Designing a minibinder against a viral winged helix-turn-helix transcription repressor

Target, a viral winged helix-turn-helix transcription repressor: MSNNELQLTDLEQQVLEAFCELYCDFVINKGDPVPRRHIKGRCNLSNYKILKALKSLREKGLVKLVREYYEGDLEEEAFMMIGYRPTDKLEATELYKTIEKEVEKEIKEHFKLQ

Starting binder: MSIEELIKRLKKIKEKFKKLKEYLKEKKHEEGFNASMEISSDIRELEKILNKIEEDDPRFLKLESGLGKVKNSFRQFLYNYLK

In silico complex, binder last:
């Protein structure tokens, strides 16, 4: 993997990979920003360590924290989603492209099993 | 980019979603996968455009809401299909 290219700590690498896997899975991620709680479900790390890694990844320009408003299924329901999206810098990396292809391959295999 | 063009993009996504359902009903799995990837890409691209708009024009807010509904329906459909 290209973690040496990005100068990432082991902690940052684990969090970033979990984030990329979650974001690139268009079946599970409904096009939403990835909230920290979803990253925690995929990493065996404390909330503190995940937040510290995400802060560092933001400072490195790899992820961005966003607040996005969505309507629910009912017309008057609104919901604010707080979470992370990749930056253009991250999307251009070999790390992101590799994970994207791996996730797409897994999804394609699921379609074949139906 | 004009709001009329963004509306056309949303309509195109809806038409691709209808085609996706037809492909999968006919068990055309490769076509279904390819259509799913196109729809996902089209949604993400339209989201990026809408997120850059800083105007408080109600037409953009309504379009963002419509995209959100299509996005939710698409991914609920895929989740249930691949479950």
């Amino acid at each position: 993997m290209s973690n040496n290219e990005l100068q990432l700590t082991d902690l940052e690498q684990q969090v970033l990979e979990a984030f990329c896997e979650l974001y690139c899975d268009f079946v599970i991620n409904k096009g939403d920003p990835v909230p920290r709680r979803h990253i925690k479900g995929r990493c065996n790390l404390s909330n503190y360590k995940i937040l510290k890694a995400l802060k560092s990844l933001r400072e490195k320009g790899l992820v961005k924290l966003v607040r996005e408003y969505y309507e629910g299924d009912l017309e008057e329901e609104a919901f604010m989603m707080i979470g992370y999206r990749p930056t253009d810098k991250l999307e251009a990396t070999e790390l992101y492209k590799t994970i994207e292809k791996e996730v797409e391959k897994e999804i394609k295999e699921h379609f074949k099993l139906q | 980019m004009s709001i009329e063009e963004l509306i056309k993009r949303l309509k195109k996504i809806k038409e691709k979603f209808k085609k996706l359902k037809e492909y999968l009903k006919e068990k055309k799995h490769e076509e279904g996968f390819n259509a799913s990837m196109e729809i996902s890409s089209d949604i993400r691209e339209l989201e990026k455009i809408l997120n850059k708009i800083e105007e408080d024009d109600p037409r953009f807010l309504k379009l963002e809401s419509g995209l959100g509904k299509v996005k939710n329906s698409f991914r609920q459909f895929l989740y249930n299909y691949l479950k």

All structures and binding effects described here were computed; none were measured.

1. The first candidate carried S40N+N51R+L61K. Binder S40 had rested on target F26, N51 had grazed target E68, and L61 had no steady partner. This binder likely ranked above the start and became the current lead. N40 kept the F26 contact, K61 had none, and R51 sat near the likewise positive target R85, so the contacts did not explain the gain.

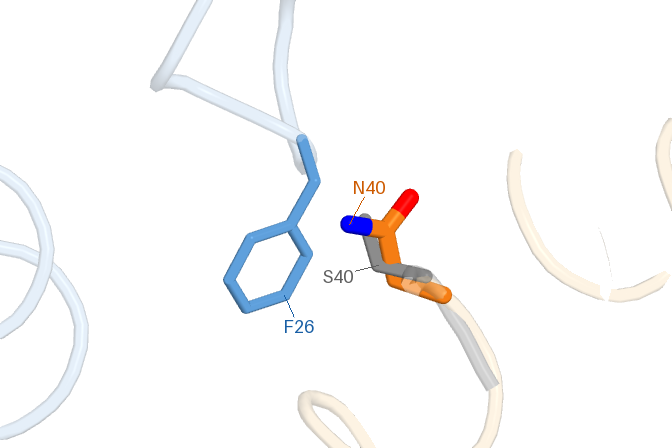
S40N beside target F26, with the old side chain gray, the new one orange and target residues blue. The close-ups each come from a single predicted structure, whose polar contacts are dashed; the text counts only contacts that most of the models share.

2. In F33V+K69Y+Y81F, binder F33 had lain against target E104, I107, K108 and F111, and Y81 against target F111 and Q114; K69 had no steady contact. The predicted verdict was severe impairment, and the lead stayed. No reliable binding position emerged. Valine may have been too small to replace the ring, though no change was tested alone.

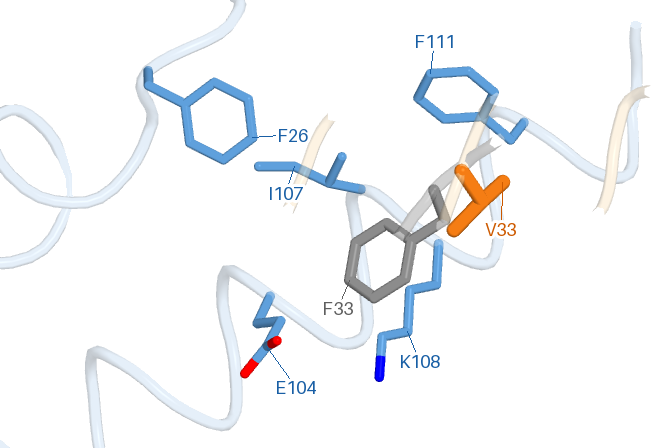
F33V near target E104, I107, K108 and F111.

3. Of the binder residues replaced in S36W+S65R+N72K, only S36 had touched the target, at F26. Predicted binding was diminished, and the changes were dropped. W36 reached target V27, I107 and F111, and R65 met target E71, but binder L78 lost target F26 and V27. The bulky tryptophan may have displaced existing packing.

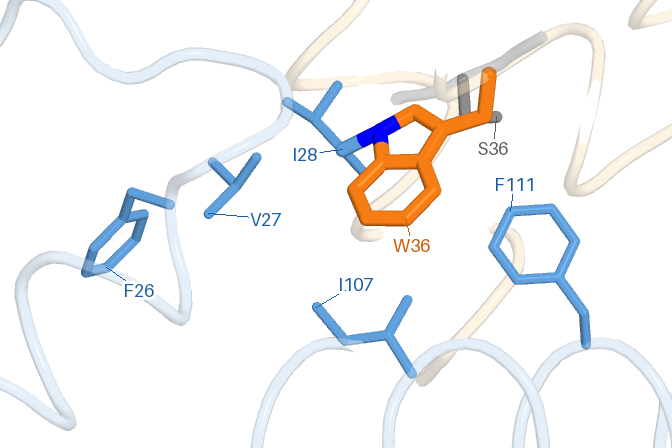
S36W among target F26, V27, I107 and F111.

4. Before R51F+Y81F+L82R, binder R51 lay near target R85, and Y81 on target F111 and Q114. Binder L82 nestled among target V27, H110, F111 and Q114. Binding was expected to fall sharply below the lead's, and no dependable complex formed. A charge in leucine's largely nonpolar niche was a plausible cause.

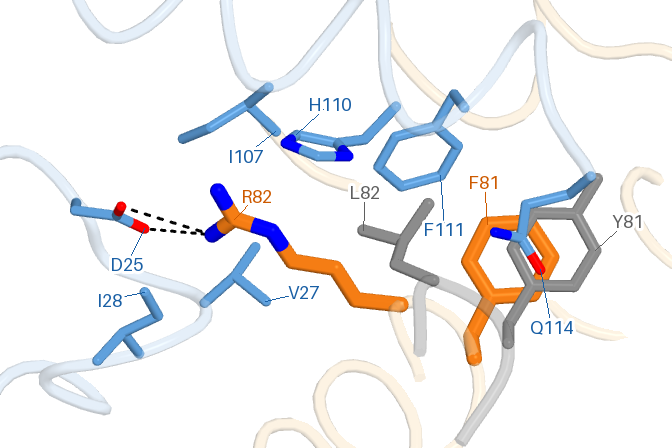
L82R+Y81F near target V27, H110, F111 and Q114.

5. S36Y+R51Y+L82W put aromatic rings where the binder had approached target F26, R85 and the H110 niche, respectively. The predicted interface was worse than the lead's. W82 kept leucine's neighbours but lost its backbone hydrogen bond to target H110. Although Y36 added target I107 and F111, and Y51 met target E68, binder M37, L78 and Y81 lost contacts, suggesting crowding.

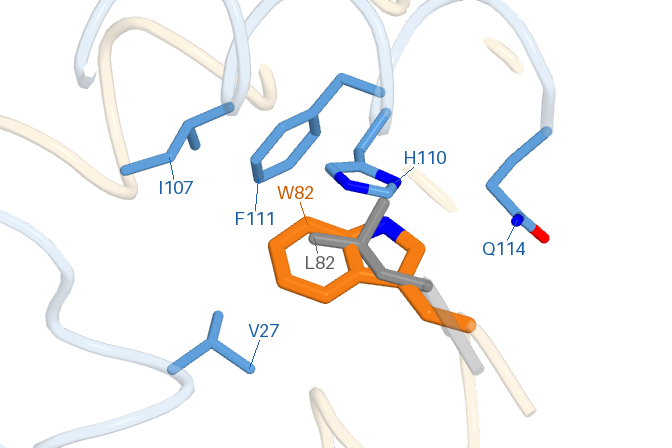
L82W beside target V27, H110 and F111.

6. M37K+R75E altered binder M37, which had touched target F26 and E104, and R75, which had leaned on target K30. This candidate likely ranked above the current lead, and replaced it. K37 kept its packing and added a salt bridge to target E104, while E75 hydrogen-bonded to the backbone of target N29 and K30. Binder R51 also paired with target E68. Better charge matching probably helped, through either change or both.

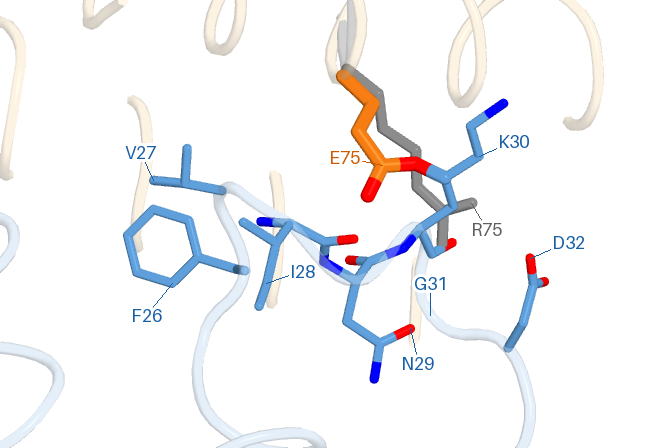
R75E at the target loop containing N29 and K30.

7. In S36E+E75R+L82M, binder S36 had brushed target F26 and F111, E75 had held the target's K30 loop, and L82 had filled its niche. The computed verdict was heavy impairment relative to the lead, with no trustworthy placement. Possibly glutamate was ill suited beside aromatic rings, while arginine restored a positive charge near target K30.

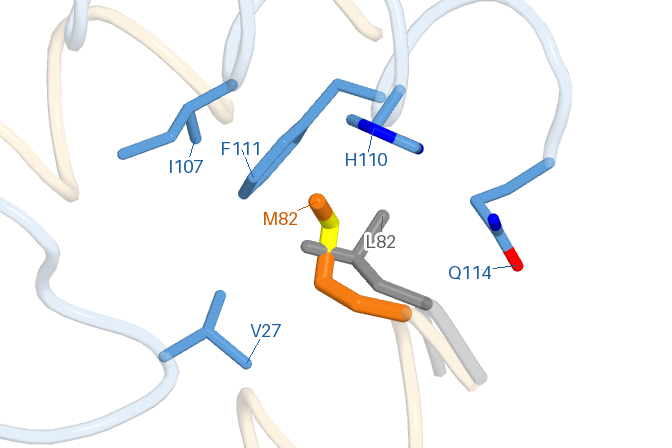
L82M near target V27, H110 and F111.

8. R51Q+L82A replaced the binder's salt-bridge partner for target E68 and its leucine beside target V27 and H110. Expected binding was greatly diminished against the lead's, and the binder could not be placed reliably. Glutamine lacks the charge and alanine fills less space; either loss could have mattered.

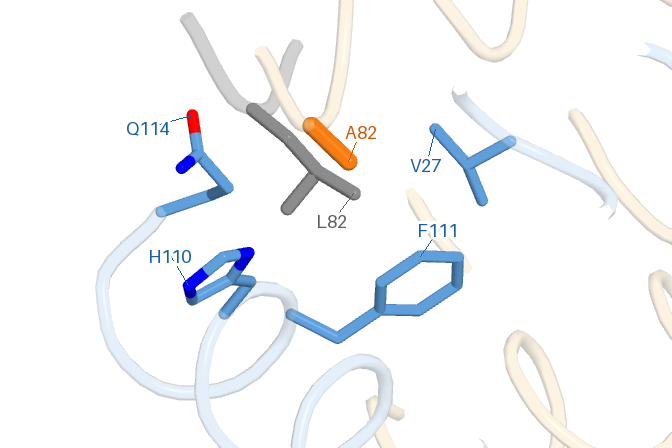
L82A facing target V27, H110, F111 and Q114.

9. Before L24F+K69R+E75D, binder L24 touched target F111, K69 paired with target D73, and E75 bonded to the target's K30 loop. Predicted binding fell far below the lead's, leaving no credible complex. Each change preserved chemical class, so side-chain size or shape may have been responsible.

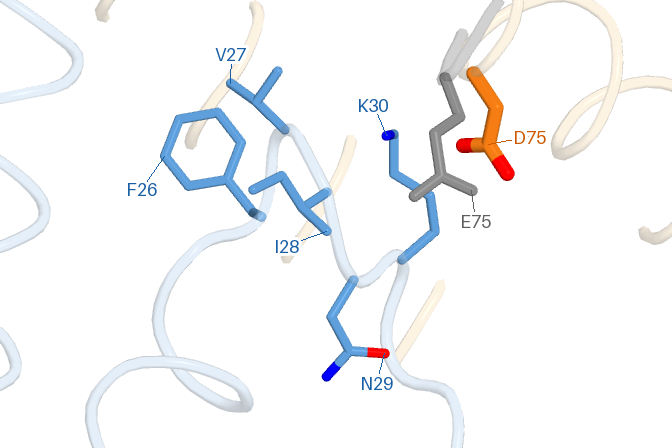
E75D beside target N29 and K30.

10. K69L+E75S+L78G revisited the binder's contacts with target D73 and the K30 loop, and included L78, which had covered target F26. The modelled interface was far worse than the lead's, its geometry uncertain. Glycine removes a packing surface and tends to weaken helices, perhaps compounding the removal of the salt bridge.

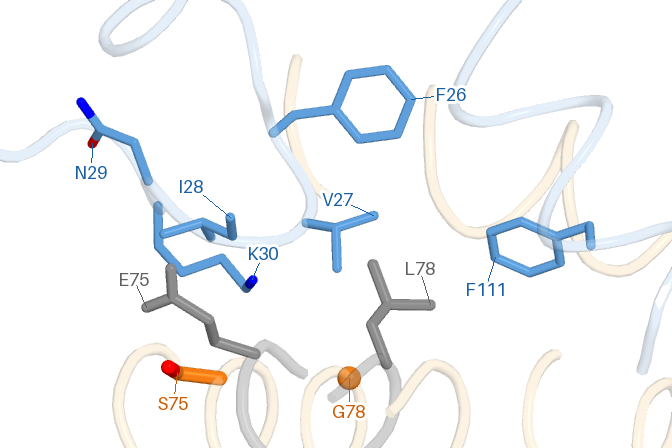
E75S+L78G near target F26, N29 and K30.

11. In H29G+E30D+L63I, binder H29 had hydrogen-bonded to the backbone of target F111 and touched target K112 and Q114. Binder E30 had paired with target K108; L63 had no steady partner. The candidate likely ranked far below the lead. G29 and D30 only skimmed the target, and binder R51 lost its salt bridge. Removing histidine's bond and packing was a plausible cause.

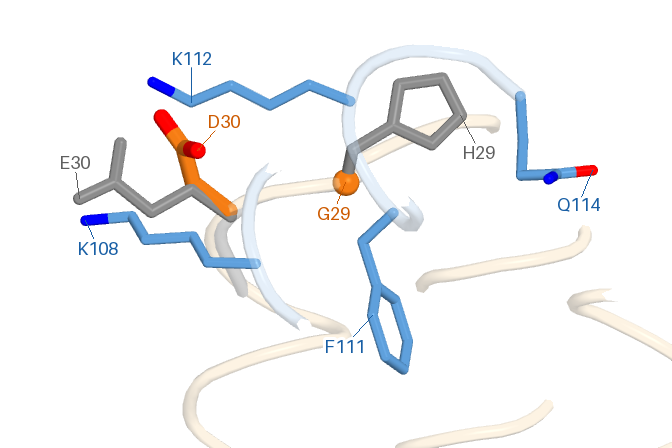
H29G+E30D beside target K108, F111, K112 and Q114.

12. K14E+E30D+E75T changed binder K14, which had no steady contact, and the partners of target K108 and the K30 loop. The predicted verdict was improvement, making this the current lead. D30 gave up its salt bridge, T75 rested on target K30 without the hydrogen bonds, and E14 found no partner. These contacts did not explain the gain, but E30D was evidently tolerable here, casting more suspicion on H29G in the previous candidate.

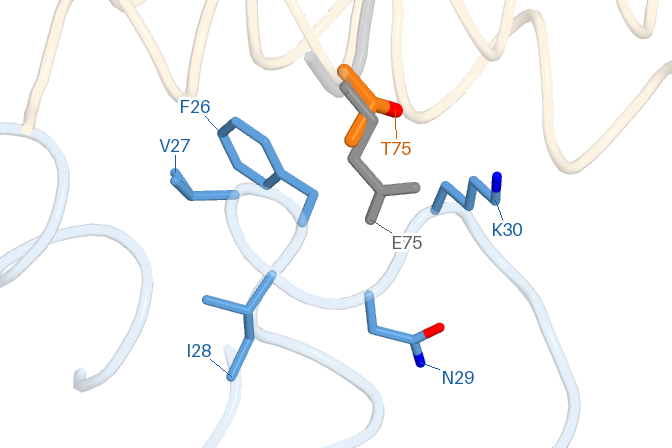
E75T next to target N29 and K30.

13. Before F33Q+K37R+L82S, binder F33 lay along the target helix bearing I107, K37 paired with target E104, and L82 occupied its niche. Expected binding was greatly diminished from the new lead's, with no convincing arrangement. Making two hydrophobic anchors polar probably cost more than exchanging one positive residue for another.

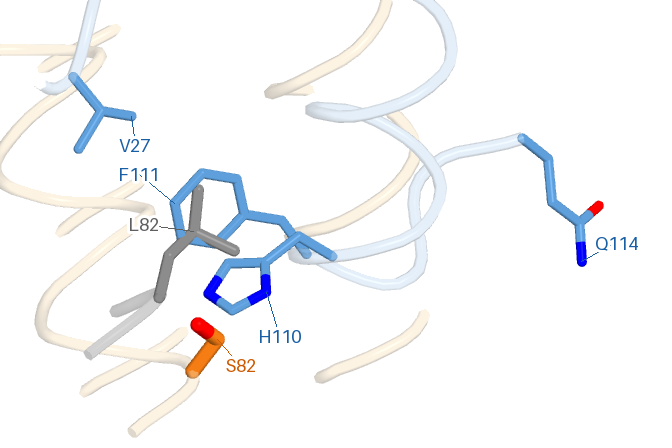
L82S near target V27, H110, F111 and Q114.

14. H29Y+G32W affected binder H29, bonded to the backbone of target F111, and G32, which had just reached that residue. Binding was predicted to fall far below the lead's, and no reliable complex emerged. Larger rings may not have fitted where the helices approached closely.

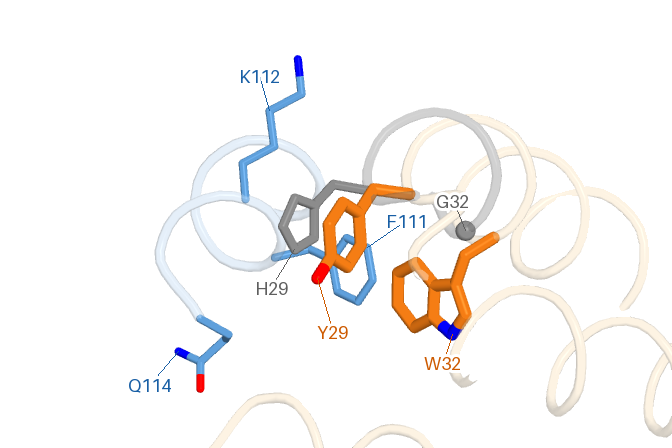
H29Y+G32W beside target F111, K112 and Q114.

15. In F33G+R51L+Y81I, binder F33 and Y81 had both contacted target F111, while R51 had paired with target E68. The predicted interface was much poorer than the lead's, with no dependable placement. Removing two rings probably left target F111 poorly covered.

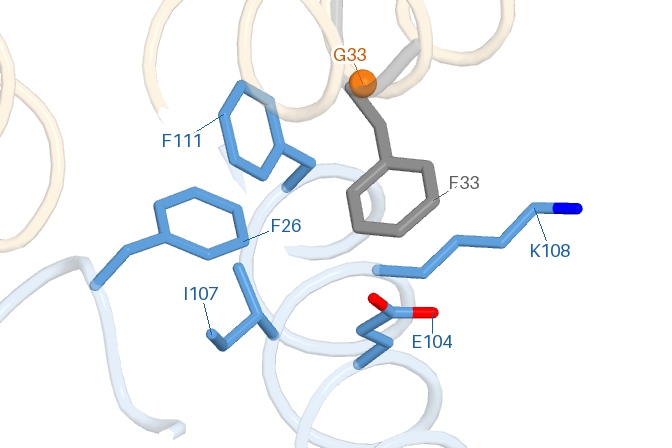
F33G, overlaid on the earlier design's pose, near target I107, K108 and F111.

16. H29W+F33D+K37F replaced binder residues that had lined the target helix from E104 to K112. This candidate likely ranked far below the lead and could not be positioned confidently. Aspartate would bring charge to a hydrophobic patch, and phenylalanine could not form a salt bridge with target E104; both may have contributed.

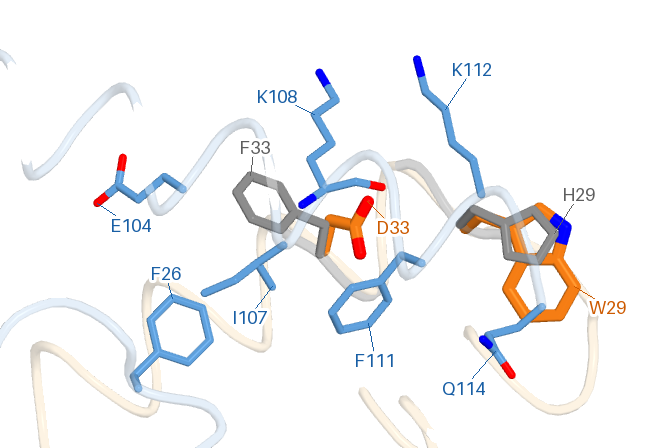
F33D+H29W, overlaid on the earlier design's pose, near target E104, I107 and F111.

The best design was candidate 12, predicted to bind far better than the start. It accumulated the changes of candidates 1, 6 and 12, amounting to K14E+E30D+M37K+S40N+N51R+L61K+R75T.

Final binder: MSIEELIKRLKKIEEKFKKLKEYLKEKKHDEGFNASKEINSDIRELEKILRKIEEDDPRFKKLESGLGKVKNSFTQFLYNYLK

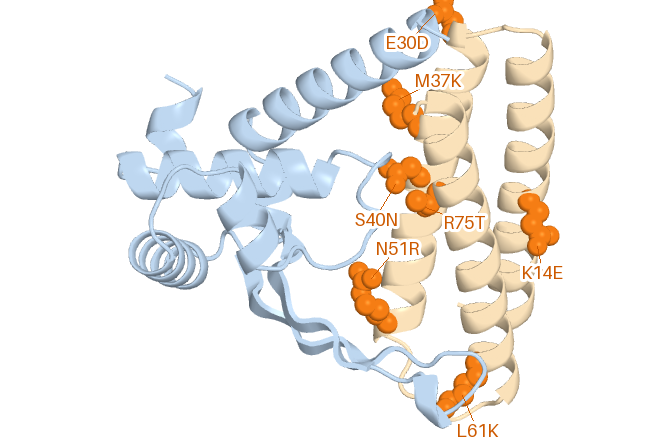
The final complex, with the target pale blue, the binder pale orange and side chains differing from the start as orange spheres.

The predictions favored close, largely hydrophobic packing around target F26, V27, I107 and F111. The binder supplied it through aromatic F33 and Y81 and leucines 24, 78 and 82, with H29 adding a backbone hydrogen bond. Around this core, they favored positive binder residues K37, K48, R51 and K71, opposite target E104, D88, E68 and D32, respectively. At binder position 75, facing target K30, the best designs carried glutamate or threonine.

The predictions disfavored candidates that replaced binder H29, F33 or L82, stripped the side chain from L78, or put large rings at positions 32 and 36. Because every candidate combined changes, these preferences remained inferences for any single position.